# Mutations in a minibinder against an archaeal HTH-type transcriptional regulator

The target is an HTH-type transcriptional regulator from Archaea.

Target sequence: MLLMDKKSEFIELVERVLVRWNYTHTDGKVYAVLLLSEKPLTINEIVVQTGLSRSAVSTSLSKLSKDYLVTYTKTGKKKLFRALPNFLILFMKQPYEHLEKEIKPLRRIVEKLSRKNKKFRHLLKDLKRLENLLERILNELAEYSMQRDVPIKSLASS

Starting binder sequence: SSDLFFNMMLDGIEDFFEWLLEKADDPEDKALLEEAIKTVKEMKKNLGSKIDVDAIPNFFMKTLVKLVEMREKREKEEKQ

Folding the sequences together gives this model.
Amino acid sequence: MLLMDKKSEFIELVERVLVRWNYTHTDGKVYAVLLLSEKPLTINEIVVQTGLSRSAVSTSLSKLSKDYLVTYTKTGKKKLFRALPNFLILFMKQPYEHLEKEIKPLRRIVEKLSRKNKKFRHLLKDLKRLENLLERILNELAEYSMQRDVPIKSLASS
Amino acid sequence: SSDLFFNMMLDGIEDFFEWLLEKADDPEDKALLEEAIKTVKEMKKNLGSKIDVDAIPNFFMKTLVKLVEMREKREKEEKQ
Repeated sequence: MLLMDKKSEFIELVERVLVRWNYTHTDGKVYAVLLLSEKPLTINEIVVQTGLSRSAVSTSLSKLSKDYLVTYTKTGKKKLFRALPNFLILFMKQPYEHLEKEIKPLRRIVEKLSRKNKKFRHLLKDLKRLENLLERILNELAEYSMQRDVPIKSLASS
Repeated sequence: SSDLFFNMMLDGIEDFFEWLLEKADDPEDKALLEEAIKTVKEMKKNLGSKIDVDAIPNFFMKTLVKLVEMREKREKEEKQ
């Protein structure tokens, strides 16, 4: 078991932040370890440092990579993973999931209800507007993320 | 140590707002973004003492929602 120190406190804080944005505790621990690392890490090194199973680490790395929080390079047969220091991507995940898994399905249901009951038409209008707002915000974040040659300062060497 | 994590977060937000400001055409959008950047800088200055964990993401989303709403209002006024 790891001793409590400043690195452990950092990992726990990152875990809580990522869970608030609909990641798992495992995702947060993997991401935090990579943020703290001075060098890119292999899966085995992440397993050792997190104490998680290899399959859990692999699943988290795949998810974090798909969300542009982690990237890797290949050296021979090994993948070397590193955290991407752009926390704006975390803000994309929550509104994206909210839009796709909550707002759009609710709007579809309310659309059907509003055909039979006029009292739902105001709600439908509000949901369509919220859907459009979130889509426009996500488009700006996605464009920025694609053009992120703009550096941000690394935390890993404080 | 929590200060370092939130400073990275605020740096990212500041960079994004500056990127939006460079693209902005409308004076109202520029004014909103300039005020937001000033607020980010104040948050970084005060990290050791006062920032609620939720304040940063709430501020970020409120700023973006307001920006989008202002743009939508102008677009509606320009269309038939």

All structures and binding outcomes described here are computed predictions, and none has been measured.

Trial 1. The paired mutations F16S and L64V greatly reduce predicted binding, and the starting design remains the baseline. In that design, Phe16 on binder helix 1 lies against target Leu88, Glu140, Leu141 and Tyr144, while Leu64 on helix 3 meets target Ile137. The mutant cannot be placed reliably on the target. Replacing an aromatic ring with a small polar group probably removes important packing, but the shorter side chain at position 64 may also contribute.

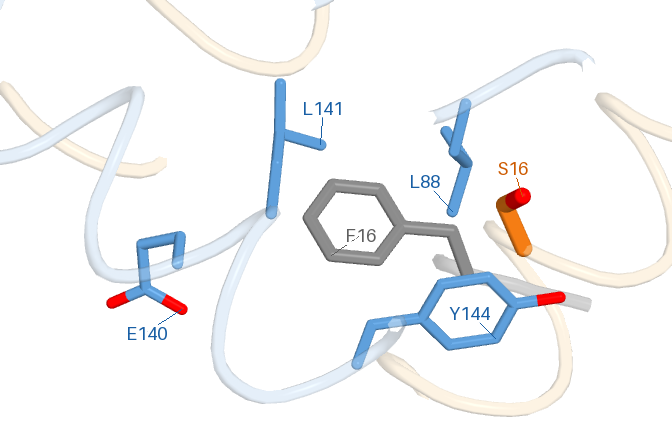
F16S near target Leu88, Glu140, Leu141 and Tyr144, with the old side chain gray, the new one orange and target residues blue, as in all close-ups. In every panel, a dashed line is a polar contact in that particular model; some don't hold up in repeat predictions, and the text doesn't count them.

Trial 2. With F60L, predicted affinity is higher, and the mutation enters the baseline. Phe60 on binder helix 3 contacts target Leu88 and Phe91, whereas leucine keeps only Phe91. Elsewhere, binder Val53 now reaches target Arg20, and binder Val65 reaches target Leu133. The smaller side chain, still hydrophobic, may let the helix settle more closely along its length.

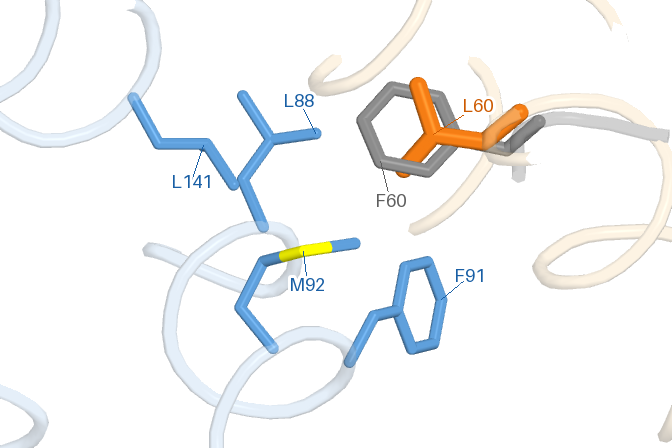
F60L with target Leu88, Phe91, Met92 and Leu141.

Trial 3. S2L lowers predicted affinity and is not kept. Near the start of binder helix 1, serine only grazes target Leu13, while leucine rests against both Phe10 and Leu13. However, binder Val53 loses its contact with target Arg20. Added hydrophobic contact at this end may come at the cost of fit elsewhere.

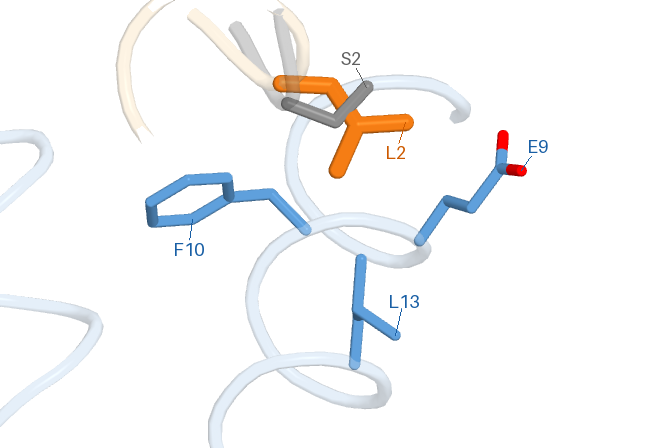
S2L near target Glu9, Phe10 and Leu13, with the old binder laid onto the new pose.

Trial 4. Predicted binding is reduced by L4F, so the baseline stands. Leu4 on binder helix 1 contacts target Phe10, but phenylalanine finds no lasting partner. Binder Met8 gains a contact with target Pro85, while binder Val53 parts from target Arg20 and binder Glu72 loses its salt bridge to target Arg129. The rigid ring may fit this site poorly and shift the binder.

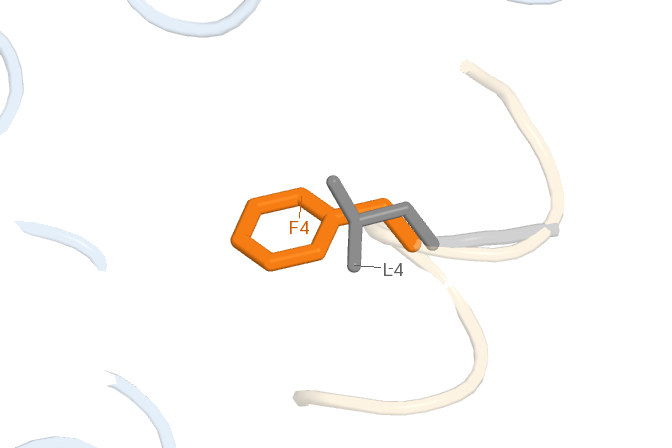
L4F, with the old binder laid onto the new pose and no target residue close enough to draw.

Trial 5. E72A leaves predicted binding essentially unchanged and is not carried forward. Glu72 on binder helix 3 forms salt bridges with target Arg129 and Arg136 and a hydrogen bond to Asn132. Alanine merely brushes Arg136, and the bridge from binder Glu69 to target Arg129 also disappears. These polar contacts seem to add little net benefit, perhaps because water competes for the same groups.

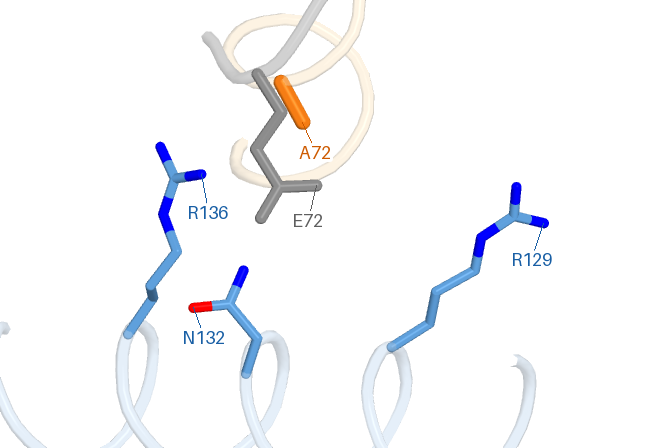
E72A with target Arg129, Asn132 and Arg136.

Trial 6. After P57R, predicted affinity is about the same, and the baseline retains proline. Pro57 on binder helix 3 touches target Trp21 and Phe91, while arginine keeps only Phe91. Binder Val53 switches from target Arg20 to Trp21, and binder Met8 picks up target Leu155. The gains and losses may roughly cancel.

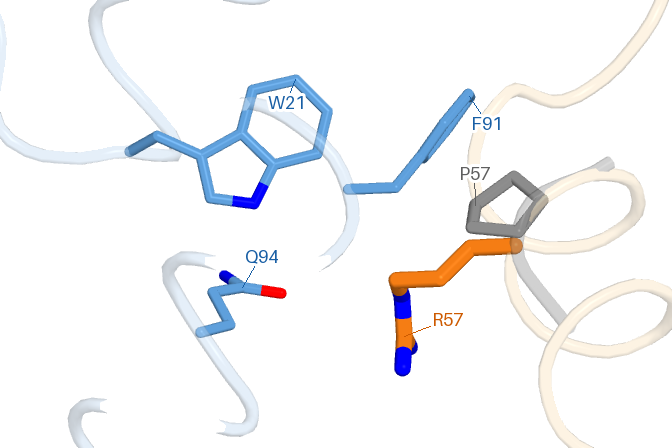
P57R with target Trp21, Phe91 and Gln94.

Trial 7. M61P gives much lower predicted affinity and is discarded. Binder Met61 lies against target Ile137, but the mutant yields no dependable model of the complex. Proline lacks the backbone amide hydrogen needed within a helix, so it probably distorts helix 3 and displaces the neighbouring interface residues.

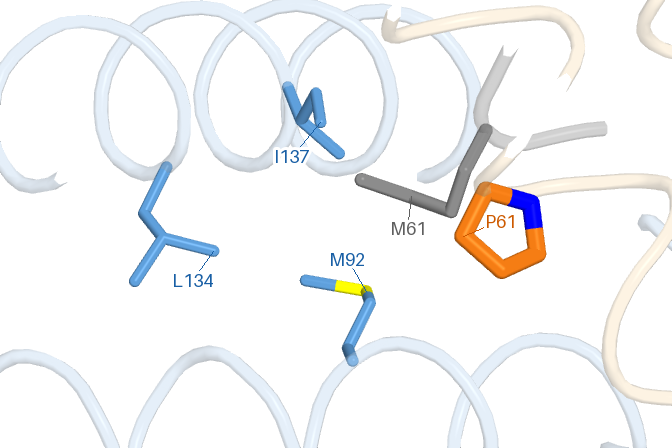
M61P with target Met92, Leu134 and Ile137.

Trial 8. G12N improves predicted binding and joins F60L in the baseline. Gly12 on binder helix 1 makes only glancing contact with target Leu88 and Tyr144. Asparagine fits against target Phe87 and Leu88 and hydrogen-bonds to their backbone, apparently filling a gap while satisfying polar groups. Binder Ser1 also gains a backbone hydrogen bond with target Lys6, and binder Leu20 and Met61 reach target Glu140 and Pro95, respectively. The salt bridge from binder Glu72 to target Arg129 is lost.

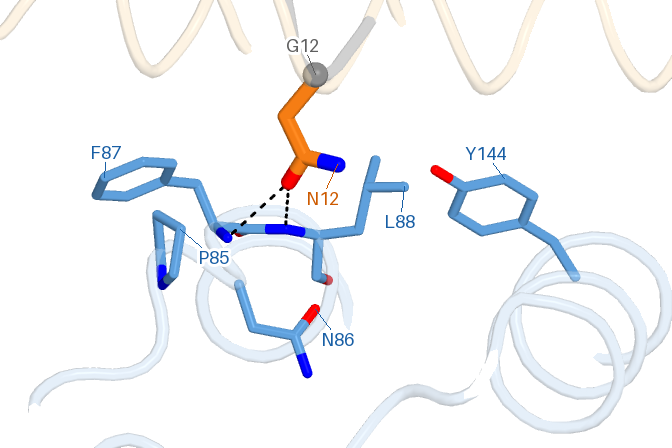
G12N with target Pro85, Asn86, Phe87, Leu88 and Tyr144.

Trial 9. With W19F, predicted binding is effectively unchanged, and tryptophan stays. Either ring on binder helix 1 lies against target Glu143, Tyr144, Gln147 and Arg148, but only tryptophan hydrogen-bonds to Gln147. That bond appears dispensable when the packing is preserved.

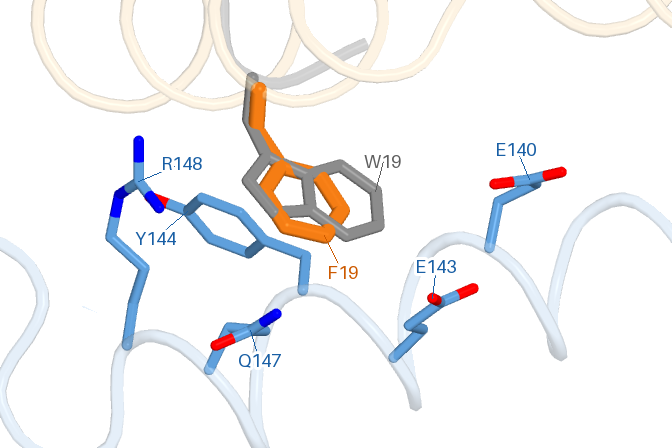
W19F with target Glu140, Glu143, Tyr144, Gln147 and Arg148.

Trial 10. M9Y reduces predicted binding and is dropped. Met9 on binder helix 1 sits among the rings of target Trp21, Phe87 and Phe91, while tyrosine reaches only Phe87. Binder Ile13 and Ile56 also lose target Phe91, and binder Leu20 loses target Glu140. Flexible methionine probably conforms to this aromatic cluster in a way that the bulkier, stiffer tyrosine cannot.

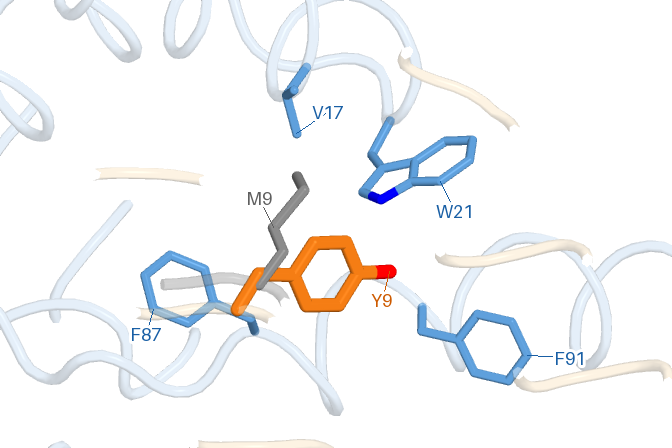
M9Y with target Val17, Trp21, Phe87 and Phe91.

Trial 11. For M61S, predicted affinity is lower, and the baseline keeps methionine. Binder Met61 now contacts target Pro95, whereas serine has no consistent partner. Binder Leu20 loses target Glu140, although binder Glu72 regains its bridge to target Arg129. Together with M61P, this suggests that position 61 favors a long nonpolar side chain that also supports the helix.

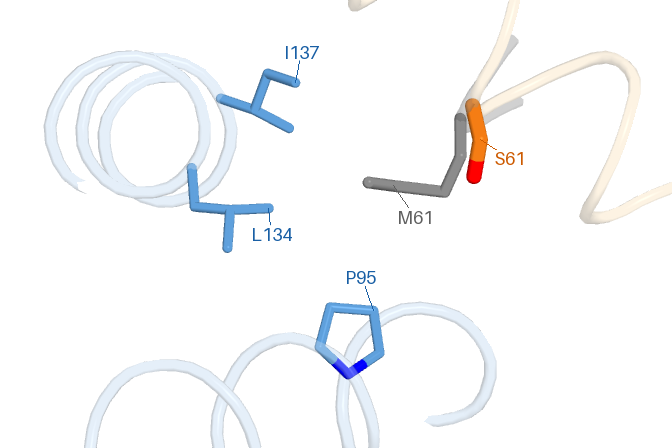
M61S with target Pro95, Leu134 and Ile137.

Trial 12. I13V and P57Q together raise predicted affinity, and both enter the baseline. On binder helix 1, Val13 preserves the contact that isoleucine makes with target Phe91. On helix 3, Gln57 likewise stays against Phe91 and adds hydrogen bonds to its backbone and to target Arg20. Binder Leu60 gains target Met92, while binder Trp19 and Met61 lose their packing with target Gln147 and Pro95, respectively. The new hydrogen bonds are a plausible explanation, but neither mutation is tested alone.

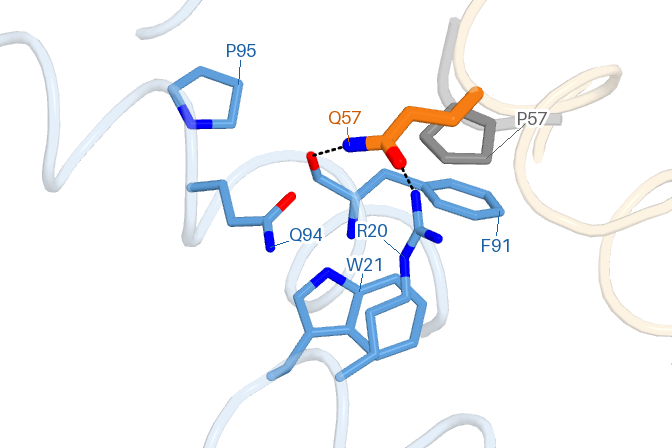
P57Q with target Arg20, Trp21, Phe91, Gln94 and Pro95.

Trial 13. F6W makes little difference to predicted affinity and is not adopted. Both residues on binder helix 1 contact target Leu13, so the larger ring finds no new partner. Elsewhere, binder Asn12 gains a hydrogen bond to target Tyr144 and binder Trp19 regains target Gln147, while binder Phe5 loses target Leu35. Position 6 seems to accept either aromatic residue.

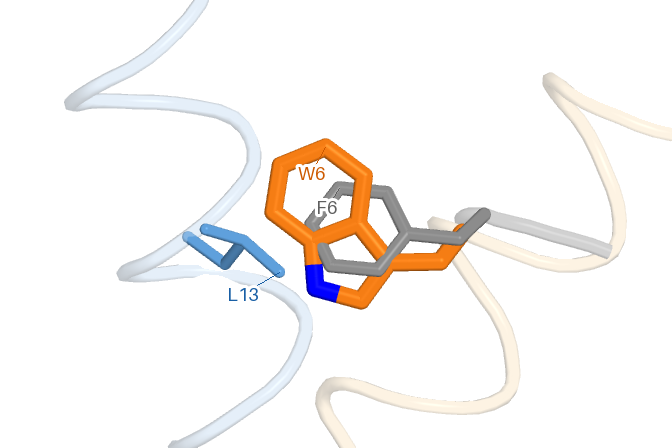
F6W with target Leu13.

Trial 14. When E18D and E22R are combined, predicted binding is about the same, and neither is kept. Position 18 on binder helix 1 has no persistent target contact with either side chain. At position 22, a salt bridge to target Arg148 gives way to a positive charge close to that arginine. The expected penalty does not appear, possibly because these flexible side chains are screened by water.

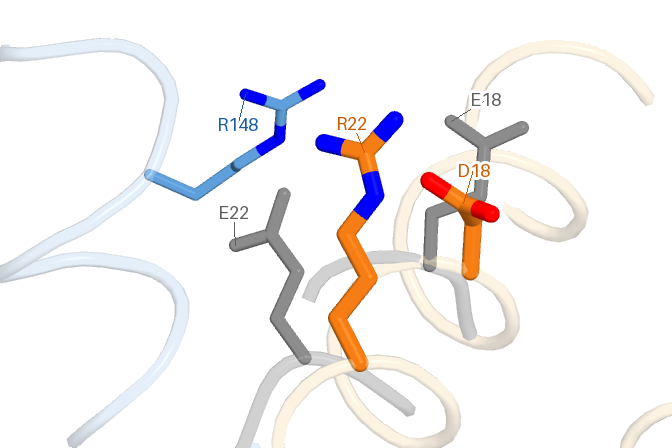
E22R and E18D with target Arg148.

Trial 15. F5Y lowers predicted affinity, leaving the baseline as it is. Phe5 on binder helix 1 nestles among target Phe10, Leu13, Val14, Val17, Leu35 and Phe87. Tyrosine keeps these neighbours except Leu35. Binder Val53 also loses target Trp21, while binder Glu72 recovers its bridge to target Arg129. The added hydroxyl is probably costly to bury in such a nonpolar pocket.

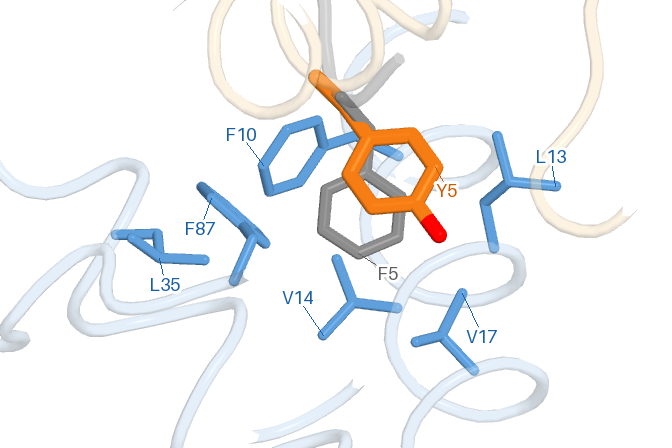
F5Y with target Phe10, Leu13, Val14, Val17, Leu35 and Phe87.

Trial 16. With L4I, predicted affinity is roughly level, and leucine is retained. Isoleucine at binder position 4 maintains the contact with target Phe10. Set beside L4F, this suggests that the site suits an aliphatic side chain of leucine's size better than an aromatic ring.

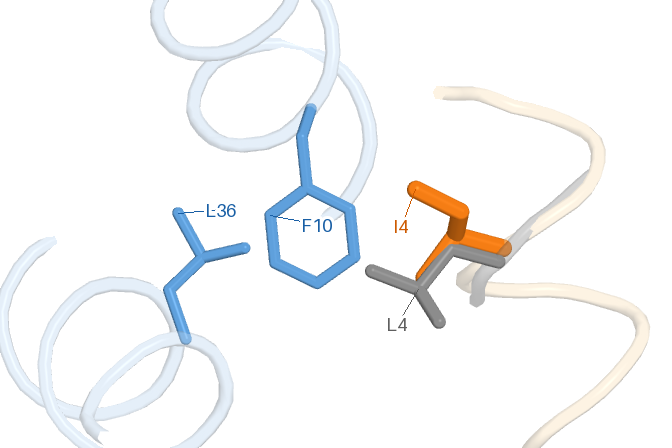
L4I with target Phe10 and Leu36.

Trial 17. The combination of Q57I and E75W on binder helix 3 reduces predicted binding and is set aside. Ile57 touches target Trp21 and Phe91 but cannot reproduce glutamine's hydrogen bonds. Trp75 gives up the salt bridge to target Arg136 and finds no stable replacement. Binder Val53 loses target Val17, and binder Leu60 loses target Leu88 and Phe91, although binder Asn12, Met61 and Leu64 gain contacts. Lost polar anchoring may shift the helix, but the effects of the two mutations cannot be separated.

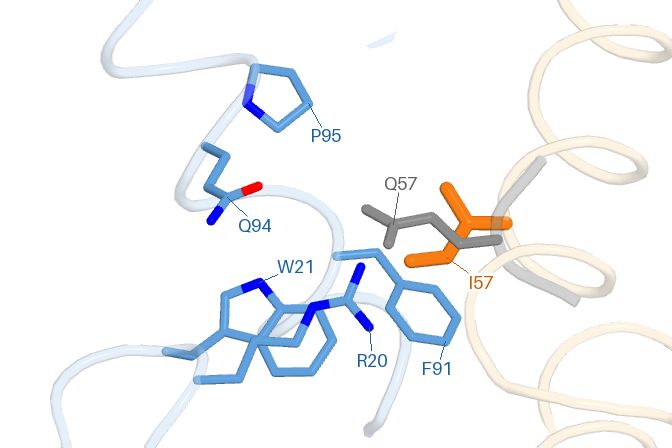
Q57I with target Arg20, Trp21, Phe91, Gln94 and Pro95.

Trial 18. D15Y gives lower predicted affinity and is not retained. Asp15 on binder helix 1 hydrogen-bonds to target Tyr144 and forms a salt bridge with Arg148. Tyrosine only skims target Tyr144, Val150, Ser154 and Leu155. Binder Gln57 also loses its bond to target Arg20, and binder Leu60 loses target Met92, while binder Trp19, Met61 and Leu64 gain packing. Loose contact by a large ring seems a poor substitute for a well-placed carboxylate.

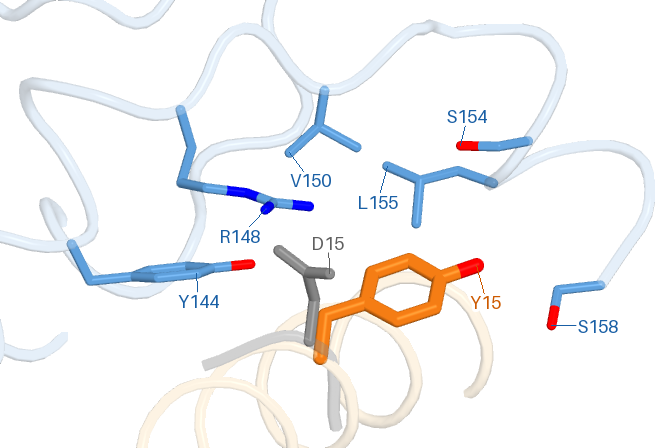
D15Y with target Tyr144, Arg148, Val150, Ser154, Leu155 and Ser158.

The best design carries G12N, I13V, P57Q and F60L. Its predicted affinity is much higher than that of the starting design, and its interface is modelled with confidence.

Final binder sequence: SSDLFFNMMLDNVEDFFEWLLEKADDPEDKALLEEAIKTVKEMKKNLGSKIDVDAIQNFLMKTLVKLVEMREKREKEEKQ

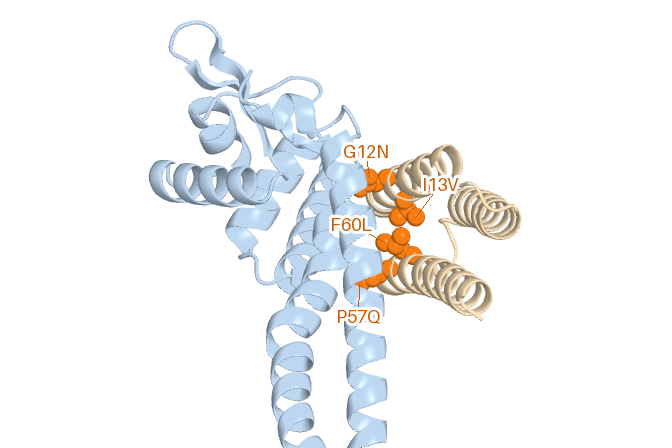
The final complex, with the target pale blue, the binder pale orange and the side chains that differ from the start as orange spheres.

The predictions favor a binder that lays helices 1 and 3 over the target's hydrophobic surface. On helix 1, they favor phenylalanine at position 5 for the nonpolar pocket around target Val14 and Leu35, flexible methionine at 9 beside target Phe87 and Phe91, and leucine or isoleucine at 4. Binder Phe16, between target Leu88 and Tyr144, probably matters too, although it is changed only together with Leu64. On helix 3, leucine is preferred to phenylalanine at 60, and methionine to serine or proline at 61.

The favored polar residues have specific partners. Binder Asn12 bonds to the backbone of target Phe87 and Leu88, and binder Asp15 pairs with target Tyr144 and Arg148. Binder Gln57, linking target Arg20 and the Phe91 backbone, also appears useful, though the evidence comes from paired mutations. The salt bridges of binder Glu22 and Glu72 seem less important, and positions 6 and 19 accept either phenylalanine or tryptophan. The predictions disfavor proline within helix 3 at position 61, a hydroxyl in the pocket around position 5, leucine at 2, and bulky rings at 4, 9 or 15.